# Variants of a minibinder against bacterial holo-[acyl-carrier-protein] synthase

Target, bacterial holo-[acyl-carrier-protein] synthase: MGSREKSLSFDPAPFRIGIDLVEVGKVRKIFERREAVRESIFTSEELRCSWKQKDPYSCLAALFALKEAFFKALGTGLSGEMDWRDVEVQRGTSGTPVLRLWRKTAQLAQEMGVVKYALSLSHTKDYGIAMVLLELAAGQKPPTSQGSIPETGLNLI

Starting minibinder: GEITVKTLDEGLEKLKAYLGPKNLKRLKDKLEDVLSDPRAQLLSIMFVPREGRVPYVVKFDDKKSGDEYIFIHWLDLDPSDSN

Predicted complex (target, then binder):
């Protein structure tokens, strides 16, 4: 019998959204004196690109906000098998941010049926902010949580 | 709905049921660019064809680390193209 494949872009697709706001001063305090913590959260490429900026810690705050927003959108938070570095932010050919998802987080995103996303991030000298919108393919079932939005202890950095 | 393949050519052939020749070429060009990274070994491509667009998920094995990763992309279809 018929599926929901008649979506002429008029059928709303299932969406998940996450947003996060991060204080740059807290990010600087934690990462400036804790190099190993930076490396446990950001990939080498993310760090290399951020250190090229005039204010690396504003960039890192925005990147951290993006990773947090992504996990909020997934609805799992940072659980035991997932790692902050599983969500890697790169620049596409147009300079817009694109995602490379690794390891268990990639597997979960596929199982949830994530097929499209929209990202936005920005920063000031005081804050980094990010929003992640995920579009799910119809009929996919999240393997770890449904309808919950986890809270992590790291969103207060 | 989903079409999972292990090569680009297999995917393009199956997508002829959904896409006209101009959109197939646009998709081929985008995927050849994504697939050009010599450090990445392609594991699969999953297409989710819809009216107006084709999301696709490309899964790689990183040759250096051995870890898997994915990109999630999509093609917005040129409505003037017909299959």
């Amino acid at each position: 019998m018929g599926s929901r494949e008649k979506s002429l872009s008029f059928d709303p697709a299932p969406f998940r959204i996450g947003i996060d706001l991060v204080e740059v001063g807290k990010v600087r305090k934690i990462f400036e004196r804790r190099e190993a913590v930076r490396e446990s959260i950001f990939t080498s490429e993310e760090l290399r690109c951020s250190w090229k900026q005039k204010d690396p810690y504003s960039c890192l705050a925005a990147l951290f906000a993006l990773k947090e927003a992504f996990f909020k959108a997934l609805g799992t938070g940072l659980s035991g098998e997932m790692d902050w570095r599983d969500v890697e932010v790169q620049r596409g050919t147009s300079g817009t941010p694109v995602l490379r998802l690794w390891r268990k987080t990639a597997q979960l995103a596929q199982e949830m049926g994530v097929v499209k996303y929209a990202l936005s991030l920005s920063h000031t000298k005081d804050y980094g902010i990010a929003m992640v919108l995920l579009e799910l393919a119809a009929g996919q079932k999240p393997p770890t949580s449904q309808g919950s939005i986890p809270e992590t202890g790291l969103n207060l950095i | 709905g989903e079409i999972t393949v292990k090569t680009l050519d297999e995917g393009l052939e199956k997508l002829k049921a959904y896409l006209g020749p101009k959109n197939l070429k646009r998709l081929k060009d985008k995927l050849e660019d994504v697939l050009s990274d010599p450090r990445a070994q392609l594991l699969s491509i999953m297409f989710v064809p819809r009216e107006g667009r084709v999301p696709y998920v490309v899964k790689f094995d990183d040759k250096k680390s051995g870890d898997e990763y994915i990109f999630i992309h999509w093609l917005d279809l040129d409505p003037s193209d017909s299959n």

Every structure and binding outcome described here is a computational prediction, not a measurement.

## Binder strand 4 and the loop before strand 3

The first design, E68Y, comes out far behind the starting design in the prediction. Binder E68, on strand 4, forms a backbone-to-backbone hydrogen bond with target R103, whereas the tyrosine variant cannot be placed reliably on the target. Tyrosine could make the same backbone bond, so this contact does not explain the loss. The starting design remains the incumbent.

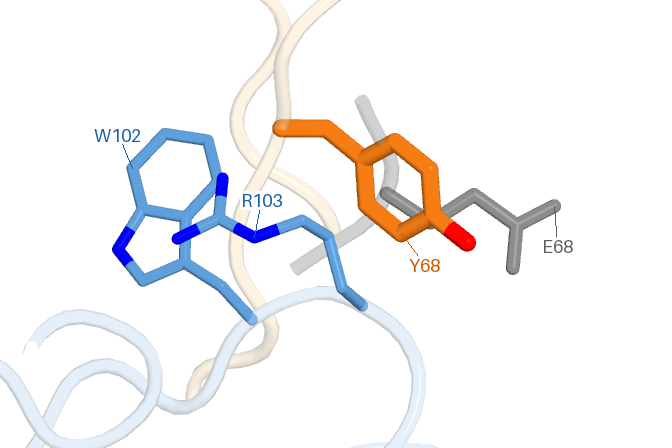
E68Y is overlaid on the earlier pose near target W102 and R103, with the old side chain in gray, the new one in orange and target residues in blue. Here and below, any dashes link polar atoms that lie close in one sampled model; the text goes by what most predictions agree on, which may be fewer bonds.

D67Y is predicted to be strongly deleterious. Binder D67, also on strand 4, lies against target W102 and R103 and forms a salt bridge with the arginine. With tyrosine, no dependable binding mode emerges. Losing the charge pair is a plausible cause, and the added bulk may contribute.

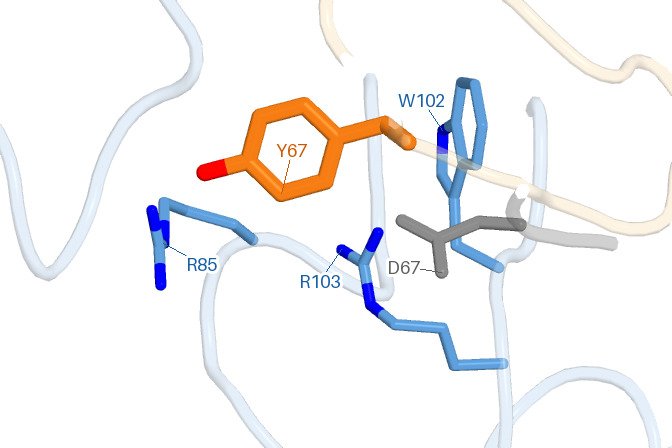
D67Y is superimposed on the earlier pose, with target R85, W102 and R103.

The prediction puts I70V well behind the incumbent. Binder I70 hydrogen bonds through its backbone to target L101, while its side chain nestles against target L101, A106 and Q110. Valine is only one carbon smaller, yet the placement of the binder becomes uncertain. Both residues suit a strand, which suggests that the reach of isoleucine into this patch matters.

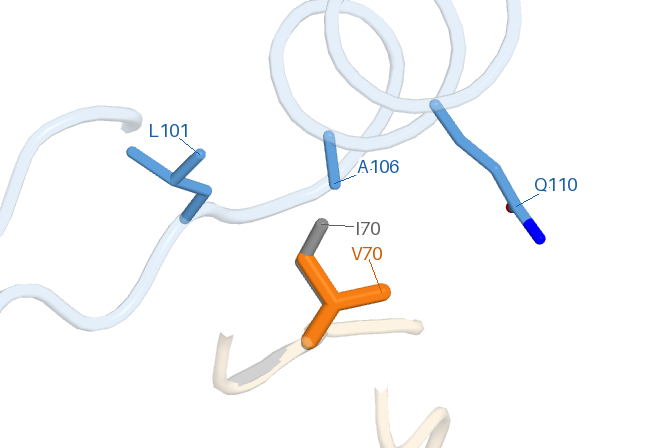
I70V is shown with target L101, A106 and Q110.

E51W is predicted to be severely damaging. Binder E51 sits in the loop before strand 3 and has no persistent target contact, but the tryptophan variant lacks a well-defined docking position. The contacts offer no explanation. A position without a partner is not necessarily free to accept a large aromatic group.

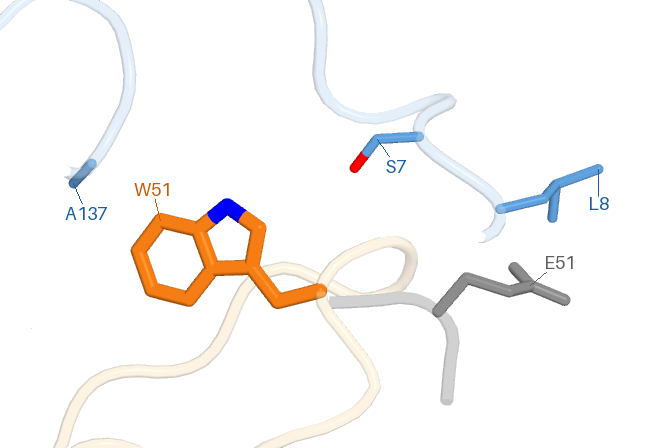
E51W is laid onto the earlier pose, with target S7, L8 and A137.

F71E is predicted to be beneficial and becomes the incumbent. On binder strand 4, phenylalanine rests against target L99 and R100; glutamate instead contacts target V98 and forms a salt bridge with R100. The binder shifts, and its Y69 gains a hydrogen bond to target R100. Binder R50 loses its salt bridge to target E135, while target R103 loses its packing with binder D67 and its backbone bond with binder E68. Pairing an acid with the arginine plausibly outweighs these losses.

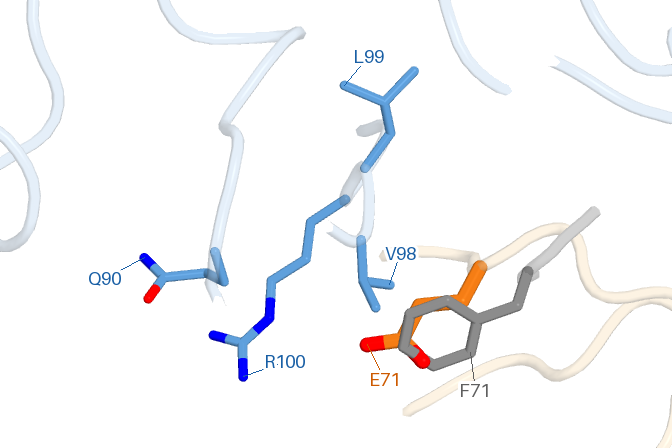
F71E appears alongside target Q90, V98, L99 and R100.

## Charged positions on binder strands 3 and 4

Added to F71E, D61R comes out ahead in the prediction and is carried forward. Neither residue at this strand 3 position holds a steady contact with the target, but the binder moves. Binder D67 and E68 recover their lost contacts with target R103, and binder I70 gains packing against target L101. The hydrogen bond from binder Y69 to target R100 disappears, as does a salt bridge from binder D76 to target K116. The benefit appears indirect, perhaps arising from better seating of strand 4.

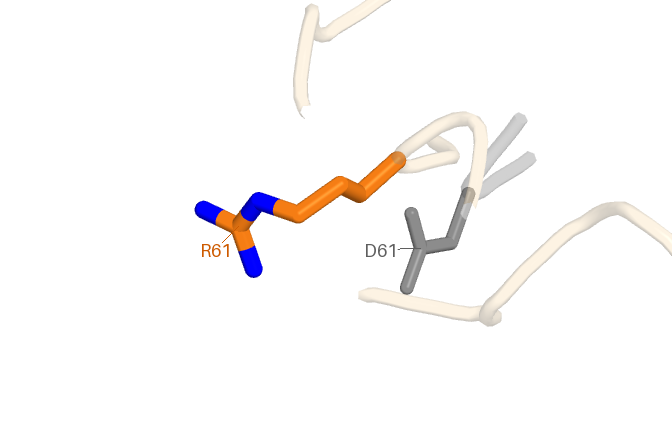
D61R is shown with no target residue near enough to draw.

D67W is predicted to be deleterious relative to the F71E+D61R incumbent. Tryptophan still lies against target W102 and R103 but cannot form the aspartate's salt bridge. The binder shifts and its D76 pairs with target K116 again, without making up the difference. Together with D67Y, this suggests that negative charge serves position 67 better than aromatic surface.

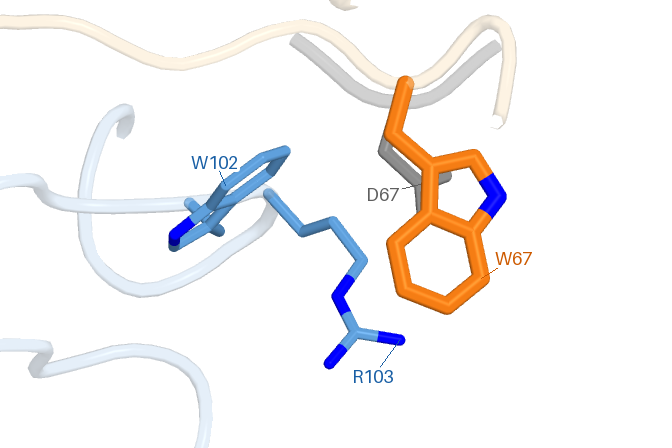
D67W is drawn beside target W102 and R103.

R53E is predicted to be advantageous, making F71E+D61R+R53E the incumbent. Binder R53, on strand 3, forms a salt bridge with target E135 but also presses against the like-charged target K116. Glutamate reverses the arrangement, pairing with K116 while lying near E135. Each residue therefore meets both attraction and repulsion, and the outcome suggests that complementing the lysine matters more from this position.

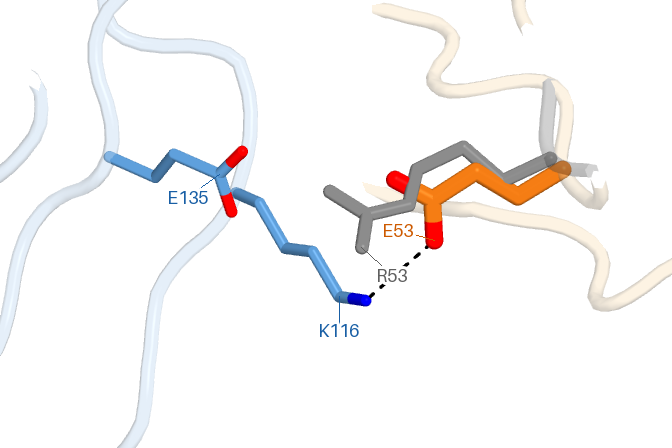
R53E is shown with target K116 and E135.

## Binder strand 4 along target L99 to R103

E71P falls far behind the incumbent in the prediction. The salt bridge from binder E71 to target R100 is lost, and proline only grazes target L99. Binder I70 also loses its packing against target L101, although binder V57 gains contact with target V115 and binder K59 a hydrogen bond to target Q110. Besides removing the charge, proline lacks a backbone NH and may distort the strand.

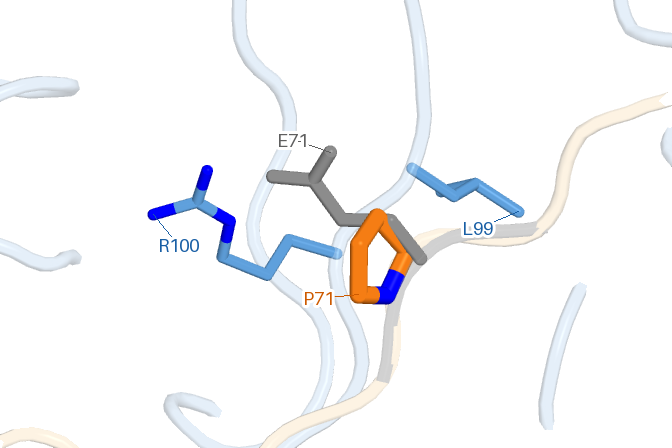
E71P is pictured with target L99 and R100.

Y69M is predicted to be neutral and is not adopted. Methionine lies against target R100 and W102, as the binder's tyrosine does. Elsewhere, binder D33 gains a hydrogen bond to target T93, binder D37 a salt bridge to target R100, and binder E71 contact with target V98, all without net advantage. An aromatic ring seems dispensable here.

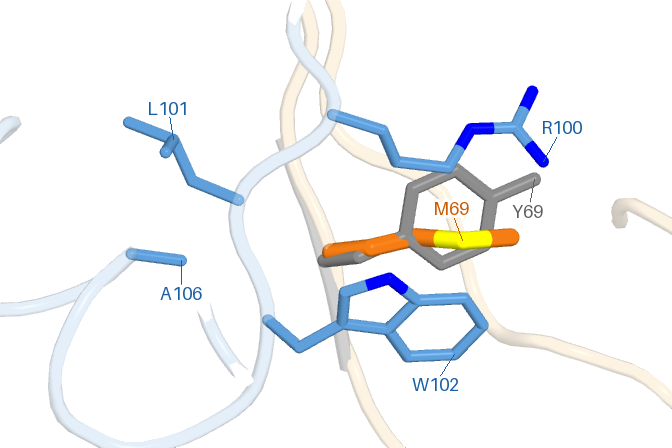
Y69M is shown among target R100, L101, W102 and A106.

Y69F comes out level with the incumbent in the prediction, so tyrosine stays. Phenylalanine preserves the packing against target R100 and W102, and that arginine gains a salt bridge with binder D37 and packing with binder E71. The tyrosine hydroxyl appears to contribute little.

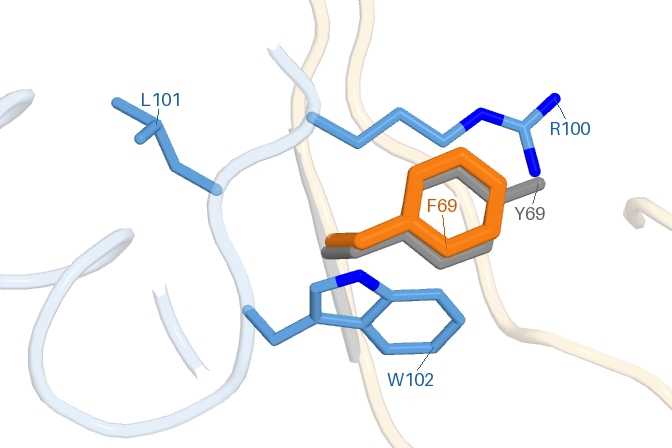
Y69F appears with target R100, L101 and W102.

E68I is predicted to be tolerated, leaving the incumbent in place. Isoleucine keeps the backbone hydrogen bond to target R103, and binder K59 gains a hydrogen bond to target Q110. Position 68 apparently needs no charge in this background. The earlier E68Y result may therefore reflect something particular to tyrosine or to the starting design.

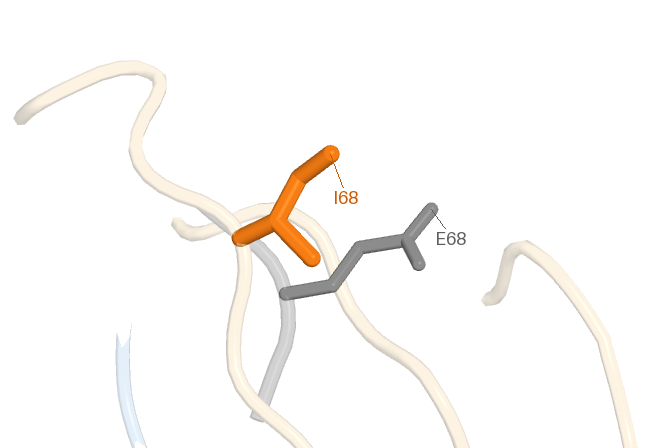
E68I is shown without target residues, as none lies close enough to draw.

With Y69Q, the design comes out behind in the prediction. Glutamine still contacts target R100 and W102 and adds a hydrogen bond to R100, which also gains packing with binder E71. Since methionine and phenylalanine are tolerated, the likely preference is for a sizeable, mostly nonpolar side chain. The new hydrogen bond may not repay the cost of drawing an amide out of water.

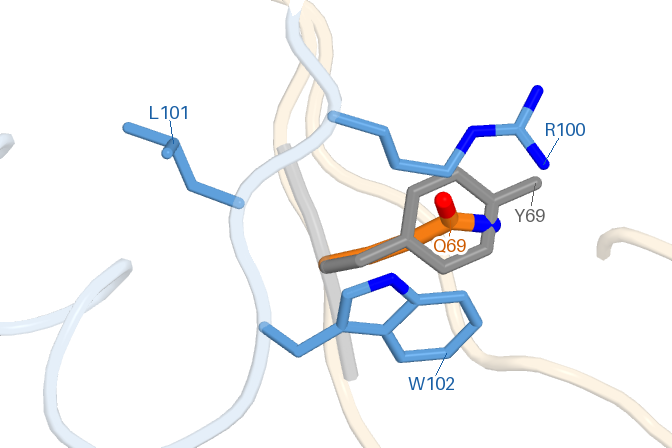
Y69Q is drawn next to target R100, L101 and W102.

## Contacts with target T93, K116, E135 and W102

D33A is predicted to be neutral and is not carried forward. Binder D33, on helix 2, only brushes target T93, and alanine has no lasting contact. So marginal an interaction seems to cost little when removed.

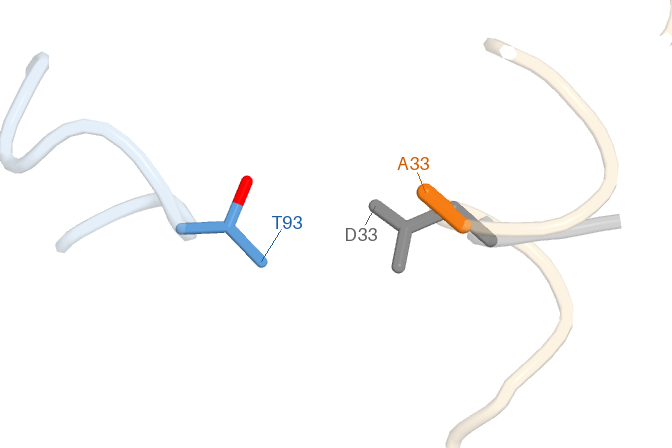
D33A is shown near target T93.

The prediction places D76A about even with the incumbent, which is retained. Binder D76, on strand 4, makes only glancing contact with target K116, and alanine gives that up. The salt bridge seen here in some earlier designs is already absent from the incumbent, which may explain why the acid is dispensable.

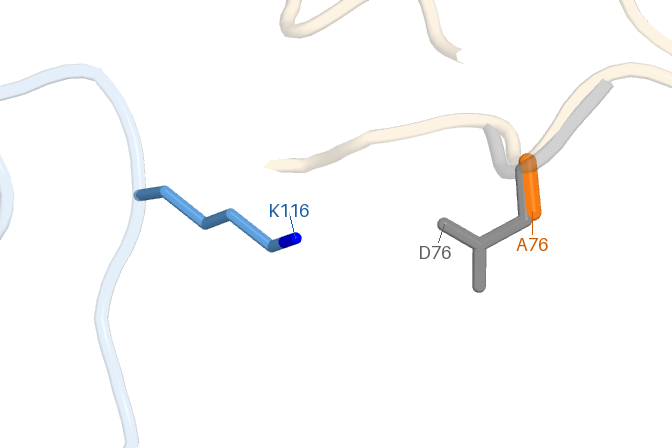
D76A is pictured with target K116.

R50P is predicted to be damaging. In the incumbent, binder R50 reaches from its loop to form a salt bridge with target E135, despite the nearby positive charge of target K116. Proline makes no sustained target contact. The lost charge pair is a likely cause, though a stiffer loop could also play a part.

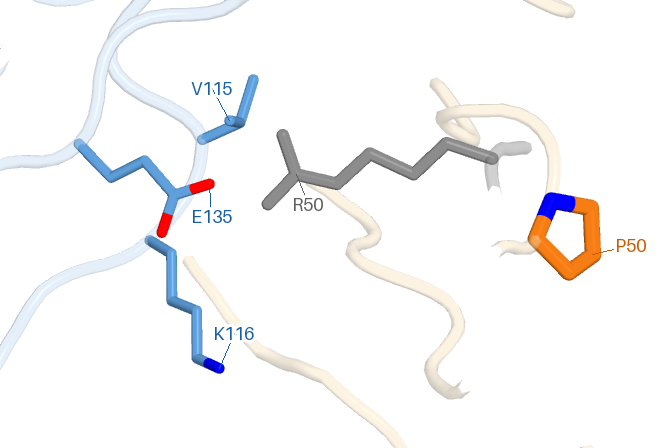
R50P appears with target V115, K116 and E135.

D62N is predicted to be tolerated but brings no gain and is not kept. At this position on binder strand 3, aspartate and asparagine both rest against target W102. The two are similar in shape, so the contact probably does not depend on charge.

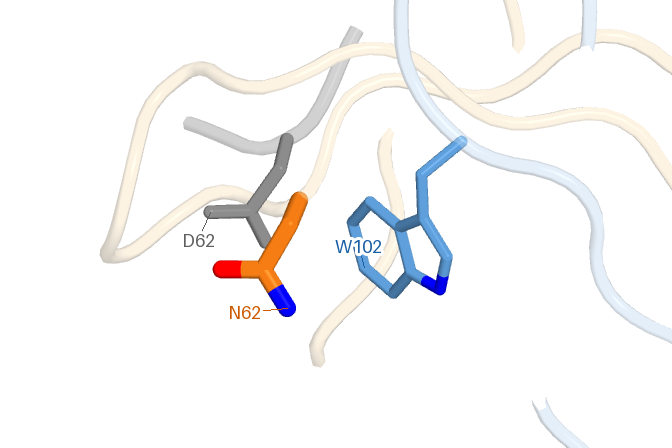
D62N is shown beside target W102.

## The interface as a whole

The best design is F71E+D61R+R53E, which comes out far ahead of the starting design in the prediction and has a confidently modelled interface.

Its sequence is: GEITVKTLDEGLEKLKAYLGPKNLKRLKDKLEDVLSDPRAQLLSIMFVPREGEVPYVVKFRDKKSGDEYIEIHWLDLDPSDSN

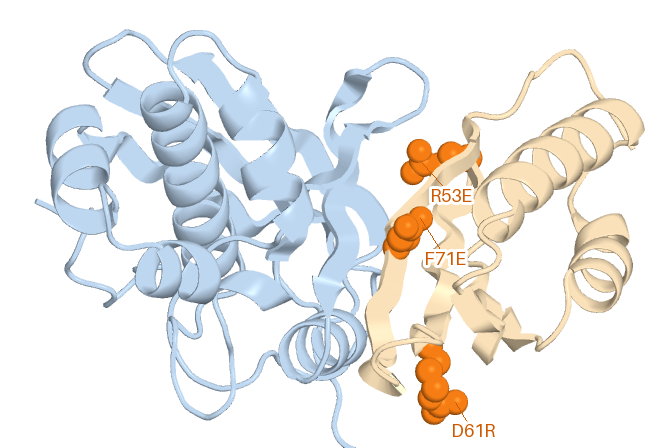
The whole final complex shows the target in pale blue and the binder in pale orange, with the side chains changed by F71E+D61R+R53E as orange spheres.

The predictions favor a binder strand that pairs with the target backbone, through binder positions 68 and 70 to target R103 and L101. Isoleucine is strongly preferred to valine at binder position 70, and position 69 suits a large, mostly nonpolar side chain against target R100 and W102. Binder P55, I72 and W74 extend the packing across target V114 to Y117, although no change tests them.

Around this core, the predictions favor complementary charges: acids at binder positions 67, 71 and 53 facing target R103, R100 and K116, respectively, and arginine at binder position 50 facing target E135. Arginine is also preferred to aspartate at binder position 61, apparently for indirect reasons, while positions 33, 62 and 76 accept the uncharged replacements tried. On the binder, the predictions argue against aromatic residues at 67, tyrosine at 68, tryptophan at 51, glutamine at 69, and proline at 50 or 71.